# Side-chain swaps in a minibinder for a Thermodesulfobacteriota histidine kinase

The surface that the binder covers on this histidine kinase from Thermodesulfobacteriota consists of an exposed β-strand, the helices flanking it and nearby loops. A strand of the 76-residue minibinder pairs with the target strand through backbone hydrogen bonds. All structures and binding effects described here are computed, and none is measured.

Target sequence: MDLFQLREQFSRDGILMCFNGPFSHSIIEEIGIAIRNHLAAENIARMAVQDVFAVYIEMTQNARNYLTRRDISPAEAGSATIVIARRDEFYSVTSGNVILNDDVEQLRTRIDHIKAQAPDELKKLIRQQLRAEVQPGAMGAGIGLMEMAKRASGRLEYSVRPVDGRHSFFTLTAHI

Starting binder: MKRVIVLFPLGFEDKNGEEFEAFLFLRVEVPEDASPEEIEEIALDLAKSLSSSEDDEFSFYFKYVPFYFEDDRERR

In silico complex, binder last:
């Protein structure tokens, strides 16, 4: 690893925080506290900190829930990445995790549908999903992408890159 | 205040004793006149909550002392 090139990239890209490792519940929570404390100190006059933190929680929970449900361990490429960056007055939150190739098309379809919704339609979809869910776990997993899209004002971007015959690397970015 | 980017090289161990590589980068505000030793102390204080957490899935440790760089994004 070339530390000078890494430093230059972090400065150029405005990276505030980057974590790569296992996304346990405790780790997500403790890093989230550190993010909130340091982002608040940097951005006392800015309202975006709450949206950045909320999206961080949703993205890390989505990655954790997926990896757990599909039984993908850190030893089997189950580590995930989360990045928070700022350029000028705008923030981005980016997550990355491995997904099974079998899940790629369903994920693309779901994200593309959410991205196509106007803000008022997003609110309706969120309310409909909340009324339809009868199990707490399903409720949380079902609305996370829509809440991220709402906070990002519809500026979600994603990519899927093939890794091997069973896996692809999924990246999701919310601009806030 | 000035800004530094701190790199924390981490190791994780699961309940089966299997080890994993991890890392955390964090931008931190420190006093303008902070010495290198003061910056290291601030960085280690930030990391303490991670190392003191009870986690049923993993235990972790710092592999090396933190590295840091000044963030020159706002410098002329």
């Amino acid at each position: 690893m070339d530390l000078f090139q890494l430093r230059e990239q972090f400065s150029r890209d405005g990276i505030l925080m980057c974590f790569n490792g296992p996304f346990s519940h405790s780790i997500i929570e403790e890093i989230g506290i550190a993010i909130r404390n340091h982002l608040a100190a940097e951005n006392i006059a800015r309202m975006a900190v709450q949206d950045v933190f909320a999206v961080y929680i949703e993205m890390t929970q989505n990655a954790r829930n997926y990896l757990t449900r599909r039984d993908i361990s850190p030893a089997e490429a189950g580590s995930a990445t989360i990045v928070i960056a700022r350029r000028d007055e705008f923030y981005s939150v980016t997550s990355g995790n491995v997904i099974l190739n079998d899940d790629v098309e369903q994920l693309r379809t779901r994200i593309d549908h959410i991205k196509a919704q106007a803000p008022d339609e997003l609110k309706k979809l969120i309310r409909q999903q909340l009324r339809a869910e009868v199990q707490p776990g399903a409720m949380g997993a079902g609305i996370g992408l829509m809440e991220m899209a709402k906070r990002a004002s519809g500026r979600l971007e994603y990519s899927v890159r093939p890794v091997d015959g069973r896996h692809s690397f999924f990246t999701l970015t919310a601009h806030i | 205040m000035k800004r530094v980017i701190v790199l924390f090289p981490l190791g994780f161990e699961d309940k089966n004793g299997e080890e994993f590589e991890a890392f955390l980068f964090l931008r931190v505000e420190v006093p303008e006149d902070a010495s290198p030793e003061e910056i290291e102390e601030i960085a280690l204080d930030l990391a303490k909550s991670l190392s003191s957490s009870e986690d049923d899935e993993f235990s972790f440790y710092f592999k090396y002392v933190p590295f840091y760089f000044e963030d020159d994004r706002e410098r002329r």

Each step applies one or more swaps to the running best, initially the starting binder. Swapped residues always belong to the binder.

## 1. Phe12→Arg/Glu21→Asp/Ala22→Ser/Arg27→Lys

Phe12, in the first strand, packs against target Phe19, Pro22 and Ile27. In the pairing strand, Glu21 and Ala22 graze the target around Asn20, while Arg27 hydrogen-bonds to the backbone of target Leu16 and forms a salt bridge with target Glu42.

The modeled complex suggests that these swaps loosen binding, and they are dropped. No reliable pose emerges. Placing a charge in the apolar site of Phe12 is a plausible cause, though the four changes cannot be separated.

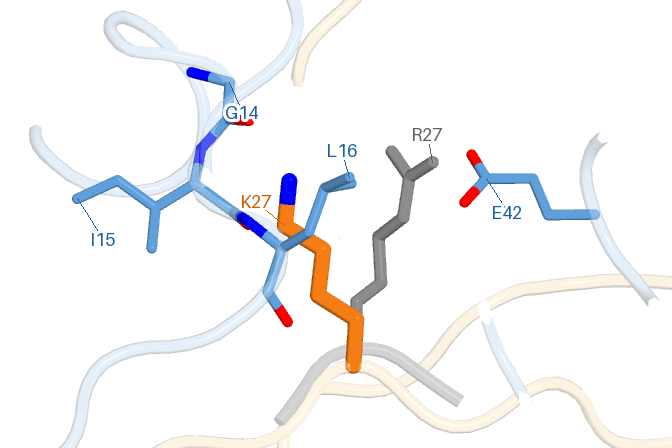
Arg27→Lys overlaid on the earlier pose near target Leu16 and Glu42, with the old side chain gray, the new one orange and target residues blue. Each close-up shows one of several predicted models, with close polar atoms joined by dashes; some don't hold up in repeat predictions, and the text doesn't count them.

## 2. Phe12→Leu/Leu24→Lys/Glu57→Asp/Phe69→Leu

Besides Phe12, this step alters Leu24, which lies on target Met17 and Phe19, and loop residue Glu57, which pairs with target Arg64. Phe69, in the fourth strand, rests on target Leu3 and Arg7.

Predicted affinity ends up lower, so the starting binder stays. The variant cannot be placed with confidence. Shrinking two aromatic residues while charging a hydrophobic position probably sacrifices packing.

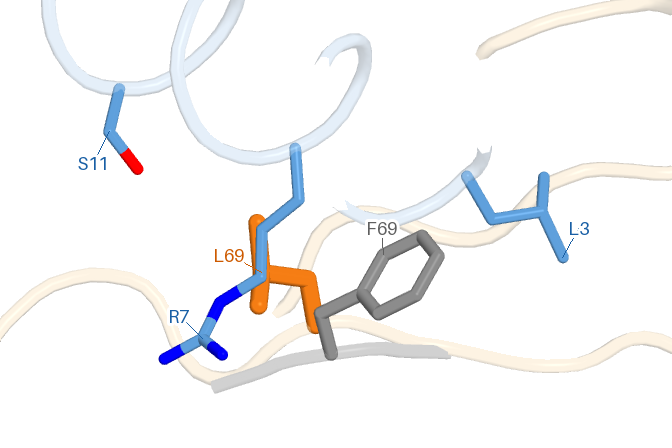
Phe69→Leu overlaid on the earlier pose beside target Leu3, Arg7 and Ser11.

## 3. Phe23→Glu

Phe23, in the pairing strand, touches target Cys18 and Asn20 and shares a backbone hydrogen bond with the latter.

The computed outcome for binding is an improvement, and this variant becomes the running best. Glu23 keeps the backbone bond and adds a side-chain hydrogen bond to target Asn20, whose amide likely suits a polar partner better than a ring. Binder Ala22 and Leu24 also gain packing on target Phe19 and Ile31, respectively.

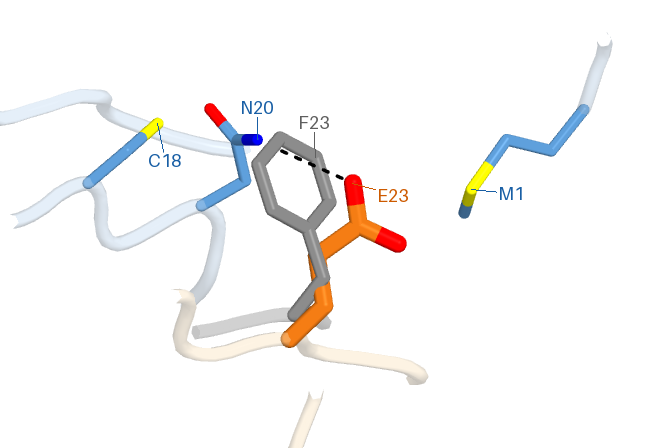
Phe23→Glu with target Met1, Cys18 and Asn20.

## 4. Arg3→Trp/Phe12→Leu/Leu26→Glu/Arg73→Trp

Arg3, in the first strand, now only brushes target Glu42, and loop residue Arg73 leans on target Ser11. Phe12 occupies its apolar site, and Leu26, in the pairing strand, covers target Met17.

With these swaps, the complex is expected to form far less readily, and the variant is discarded. There is no dependable pose to inspect. A carboxylate against methionine, a smaller residue at 12 and two bulky indoles could each contribute.

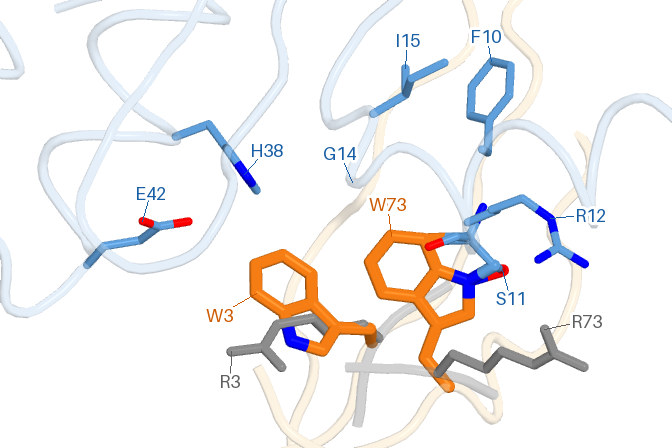
Arg73→Trp and Arg3→Trp near target Ser11, Gly14, His38 and Glu42.

## 5. Phe25→Tyr/Leu50→Gln/Phe58→Tyr/Arg76→Phe

Phe25, in the pairing strand, nestles among target Met1, Leu6, Phe10 and Cys18. In the loops, Leu50 touches target Glu30, and Phe58 meets target Pro22, Ser24 and Pro74. The terminal Arg76 has no lasting contact.

The model indicates a greatly weakened interface, and none of the swaps is kept. The binding geometry is uncertain. Three packing residues become more polar at once, which may make them costlier to bury.

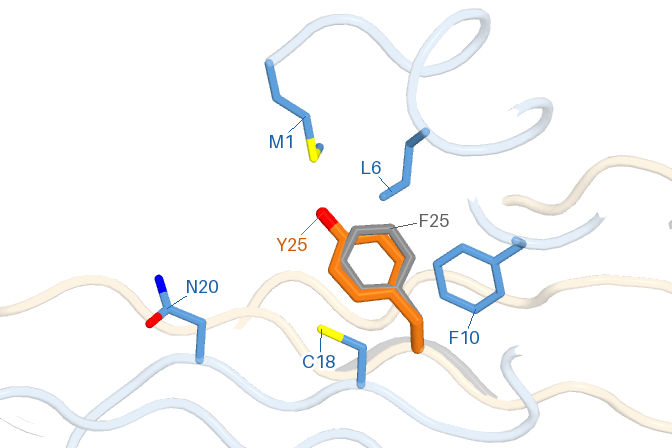
Phe25→Tyr among target Met1, Leu6, Phe10 and Cys18.

## 6. Phe12→Leu/Ala22→Leu

Phe12 and Ala22 sit on adjacent strands, and both pack against target Phe19.

Predicted binding is severely impaired, leaving the running best unchanged. No convincing pose is found. Both replacements are hydrophobic, so shape is the likely problem: leucine may underfill the space at 12, crowd the space at 22, or both.

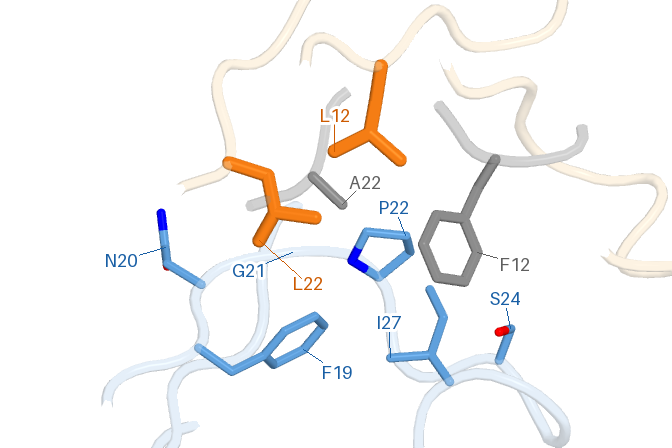
Ala22→Leu and Phe12→Leu near target Phe19, Pro22 and Ile27.

## 7. Phe58→Val/Asp71→Asn

Phe58 spans target Pro22, Ser24 and Pro74, while Asp71, in another loop, hydrogen-bonds to target Ser11.

The modeled complex points to looser binding, and the pair is rejected. Asn71 retains the hydrogen bond, but Val58 only skims target Ser26, and binder Phe12 slips off target Phe19. Valine seems too short to reach the prolines, which offer good stacking surfaces for an aromatic ring.

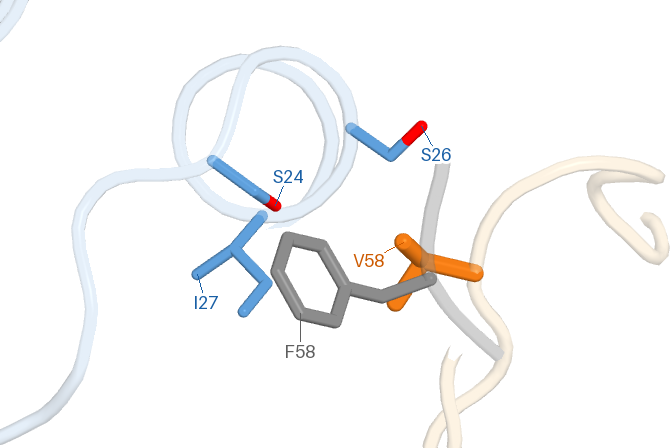
Phe58→Val near target Ser24, Ser26 and Ile27, with the earlier binder overlaid on the new pose.

## 8. Leu46→Ile/Leu50→Phe/Glu57→Asp/Arg73→Gly

Leu46, in the binder helix, makes no persistent contact. Leu50 touches only target Glu30, Glu57 pairs with target Arg64, and Arg73 rests on target Ser11.

It would seem that these swaps leave predicted affinity much higher, and all four are carried forward. Phe50 spreads across target Ile27, Glu30 and Ile31. Asp57 keeps the salt bridge, Gly73 makes a backbone hydrogen bond to target Ser11, and Ile46 remains out of steady contact. The backbones of binder Ser51 and Glu70 gain hydrogen bonds to target Glu30 and Arg7, respectively. Fuller coverage of the target helix plausibly helps, but no swap is isolated.

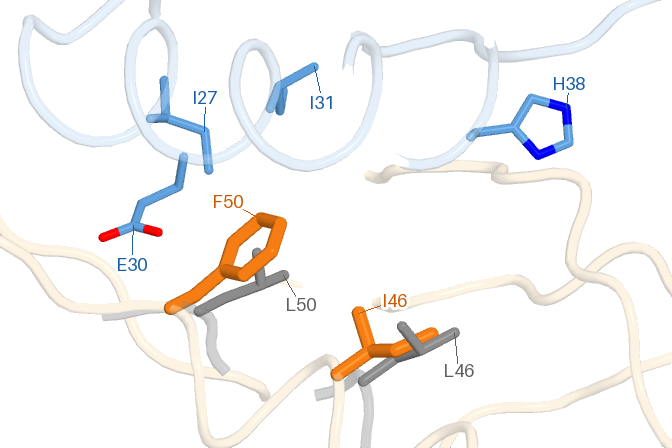
Leu50→Phe and Leu46→Ile beside target Ile27, Glu30, Ile31 and His38.

## 9. Phe12→Val/Asp72→Asn

Phe12 still contacts target Phe19, Pro22 and Ile27, and loop residue Asp72 forms a salt bridge with target Arg7.

The computed result is a decline in binding, so neither swap is adopted. Val12 reaches only target Pro22, and the neutral Asn72 loses the salt bridge. Binder Phe50 also lets go of target Ile27 and Ile31, suggesting that the ring at 12 may support a larger hydrophobic cluster.

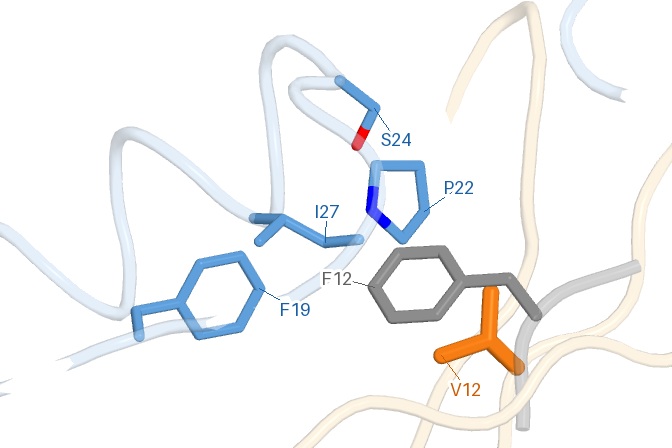
Phe12→Val with target Phe19, Pro22 and Ile27.

## 10. Phe20→Tyr/Ser53→Lys

Phe20, early in the pairing strand, lies on target Pro74 and Ala75. The backbone of loop residue Ser53 hydrogen-bonds to target Ser26.

If the binder takes both swaps, its complex is predicted to form more readily, and this variant becomes the running best. Tyr20 preserves the packing, while Lys53 keeps the backbone bond and adds a salt bridge to target Glu29. A positive charge should suit this acidic stretch of helix, although the two swaps are not tested apart.

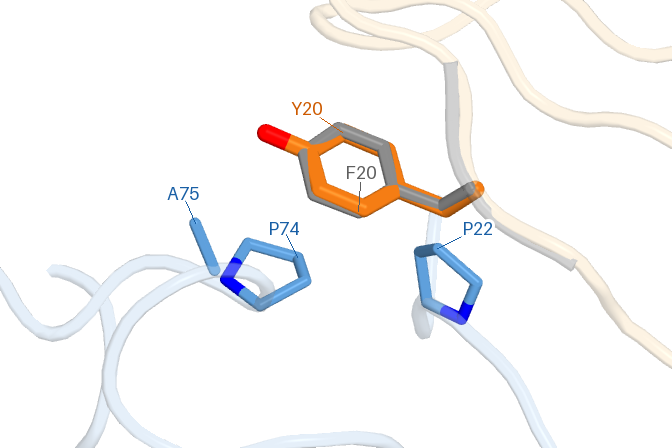
Phe20→Tyr near target Pro22, Pro74 and Ala75.

## 11. Ala22→Ser/Glu70→Leu

The methyl group of Ala22 meets target Phe19. Glu70, in the fourth strand, now has only marginal contact with target Arg7.

The model says the interface is greatly weakened, and the pair is set aside. Ser22 trades its packing for a hydrogen bond to the backbone of target Asn20, and binder Glu23 loses its side-chain hydrogen bond and packing there. Leu70 remains peripheral. The exchange around position 22 looks unfavorable, but either swap could be responsible.

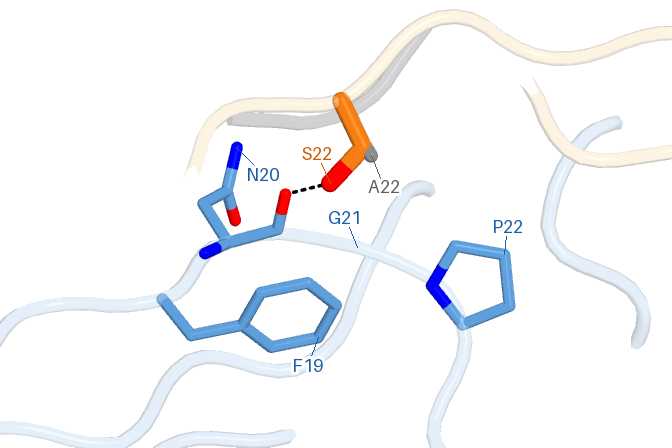
Ala22→Ser with target Phe19, Asn20, Gly21 and Pro22.

## 12. Ala22→Ser

Here Ala22, packed against target Phe19, is swapped alone.

Binding is predicted to be impaired, though less than in step 11, and alanine stays. Ser22 again bonds to the backbone of target Asn20, and binder Glu23 loses its packing on that residue. The hydrogen bond apparently does not repay the lost apolar contact. The comparison also implies that Glu70→Leu carries its own cost, perhaps by removing a negative charge near target Arg7.

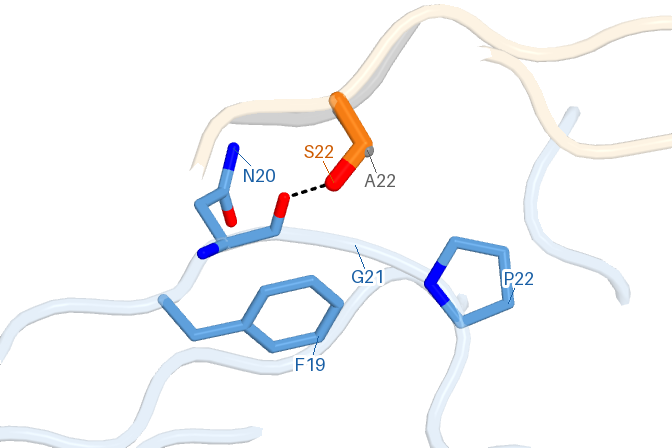
Ala22→Ser beside target Phe19 and Asn20.

## 13. Phe69→Tyr

Phe69 packs against target Leu3 and Arg7 on the N-terminal helix.

The modeled complex suggests that this swap loosens binding greatly, and it is not retained. Tyr69 touches the same two residues. Elsewhere, binder Ser51 loses a hydrogen bond to target Glu30, while binder Lys53 gains a salt bridge to it. These contacts do not explain so large a drop, though the hydroxyl may be poorly accommodated.

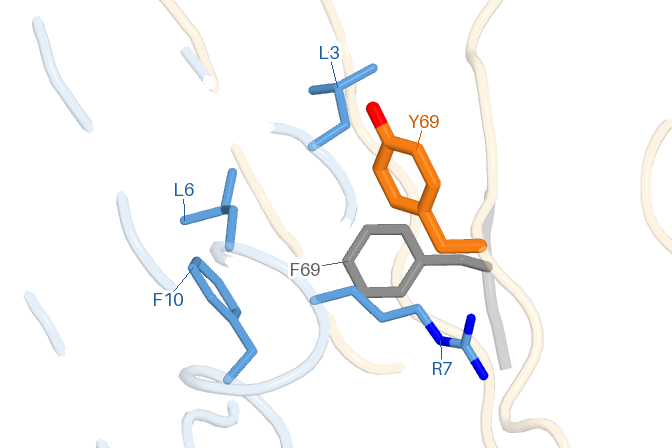
Phe69→Tyr with target Leu3, Leu6, Arg7 and Phe10.

## 14. Phe25→Tyr/Phe50→Trp/Phe58→Met/Glu74→Met

Phe25 packs on target Leu6, Phe10 and Cys18; Phe50 on target Ile27, Glu30, Ile31 and Ala34; and Phe58 on target Pro22, Ser24 and Pro74. Glu74, in the tail, pairs with target Arg86 but lies near the like charge of target Glu42.

Affinity appears lower in the prediction, and the running best stands. Tyr25 keeps its contacts, but Trp50 loses target Ala34, Met58 loses target Ser24, and Met74 gives up the salt bridge. Several small losses may add up.

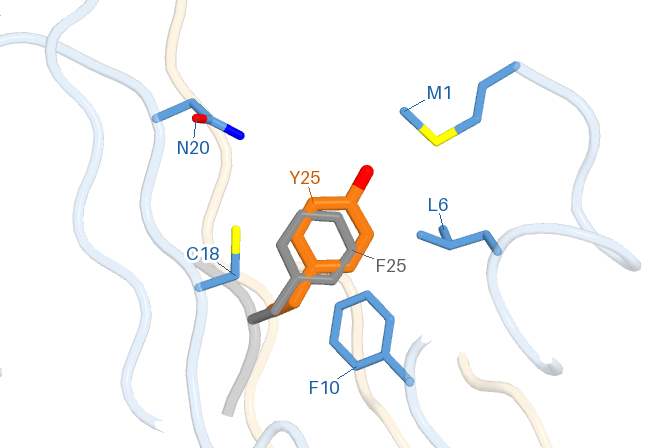
Phe25→Tyr near target Leu6, Phe10 and Cys18.

## 15. Tyr20→Asp/Ala22→Lys/Asp57→Glu/Glu70→Lys

Tyr20 covers target Pro74 and Ala75, and Ala22 touches target Phe19. Asp57 pairs with target Arg64, while Glu70 sits just within reach of target Arg7.

The computed outcome is a steep decline, and the swaps are abandoned. The model settles on no trustworthy pose. Charges at two apolar contacts probably hurt, and Lys70 may be repelled by target Arg7.

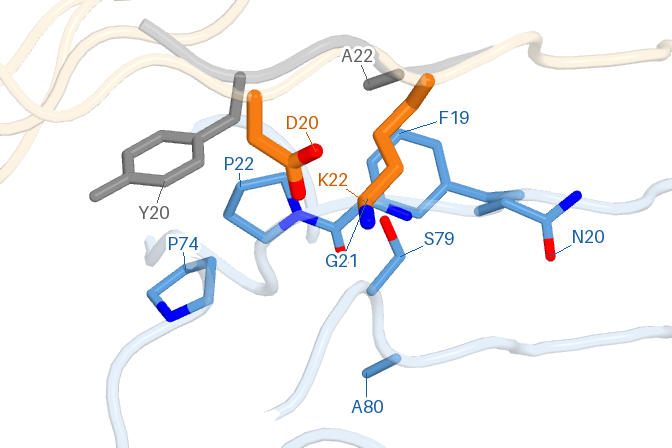
Ala22→Lys and Tyr20→Asp overlaid on the earlier pose near target Phe19, Pro22 and Pro74.

## Final design and what the target favors

The overall best is the design from step 10, carrying Phe20→Tyr/Phe23→Glu/Leu46→Ile/Leu50→Phe/Ser53→Lys/Glu57→Asp/Arg73→Gly. It is predicted to bind far better than the starting binder, with a confidently modeled interface.

Final binder: MKRVIVLFPLGFEDKNGEEYEAELFLRVEVPEDASPEEIEEIALDIAKSFSSKEDDDFSFYFKYVPFYFEDDGERR

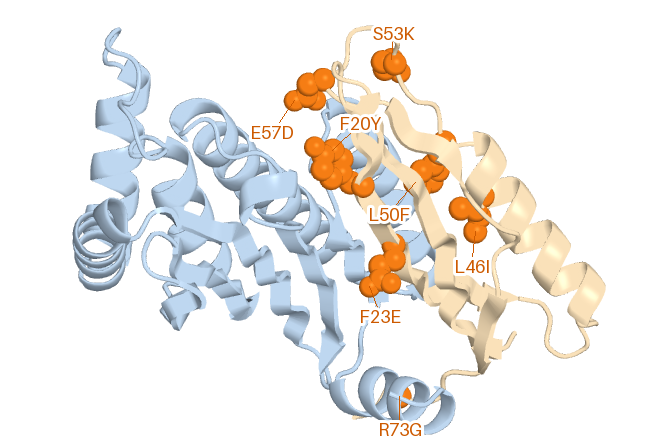
The final complex, with the target pale blue, the binder pale orange and side chains that differ from the start shown as orange spheres.

The predictions favor a binder strand whose residues 23, 25 and 27 pair with the backbone of target Asn20, Cys18 and Leu16, with glutamate at 23 adding a side-chain hydrogen bond. Hydrophobic packing surrounds this pairing. Binder Phe12, Ala22, Leu24 and Phe50 cover the patch around target Phe19, Ile27 and Ile31, while binder Phe25 and Phe69 meet the target's N-terminal helix. Aromatic residues at binder positions 20 and 58 lie against the target's prolines.

At the rim, the favored design matches charges, setting binder Arg27 and Lys53 against target Glu42 and Glu29, and binder Asp57 and Glu74 against target Arg64 and Arg86.

Single swaps argue against serine at 22 and tyrosine at 69. Evidence from combined swaps, which is less direct, argues against shrinking the rings at 12 and 58, enlarging Ala22, replacing Glu70 or placing charges on the apolar contacts.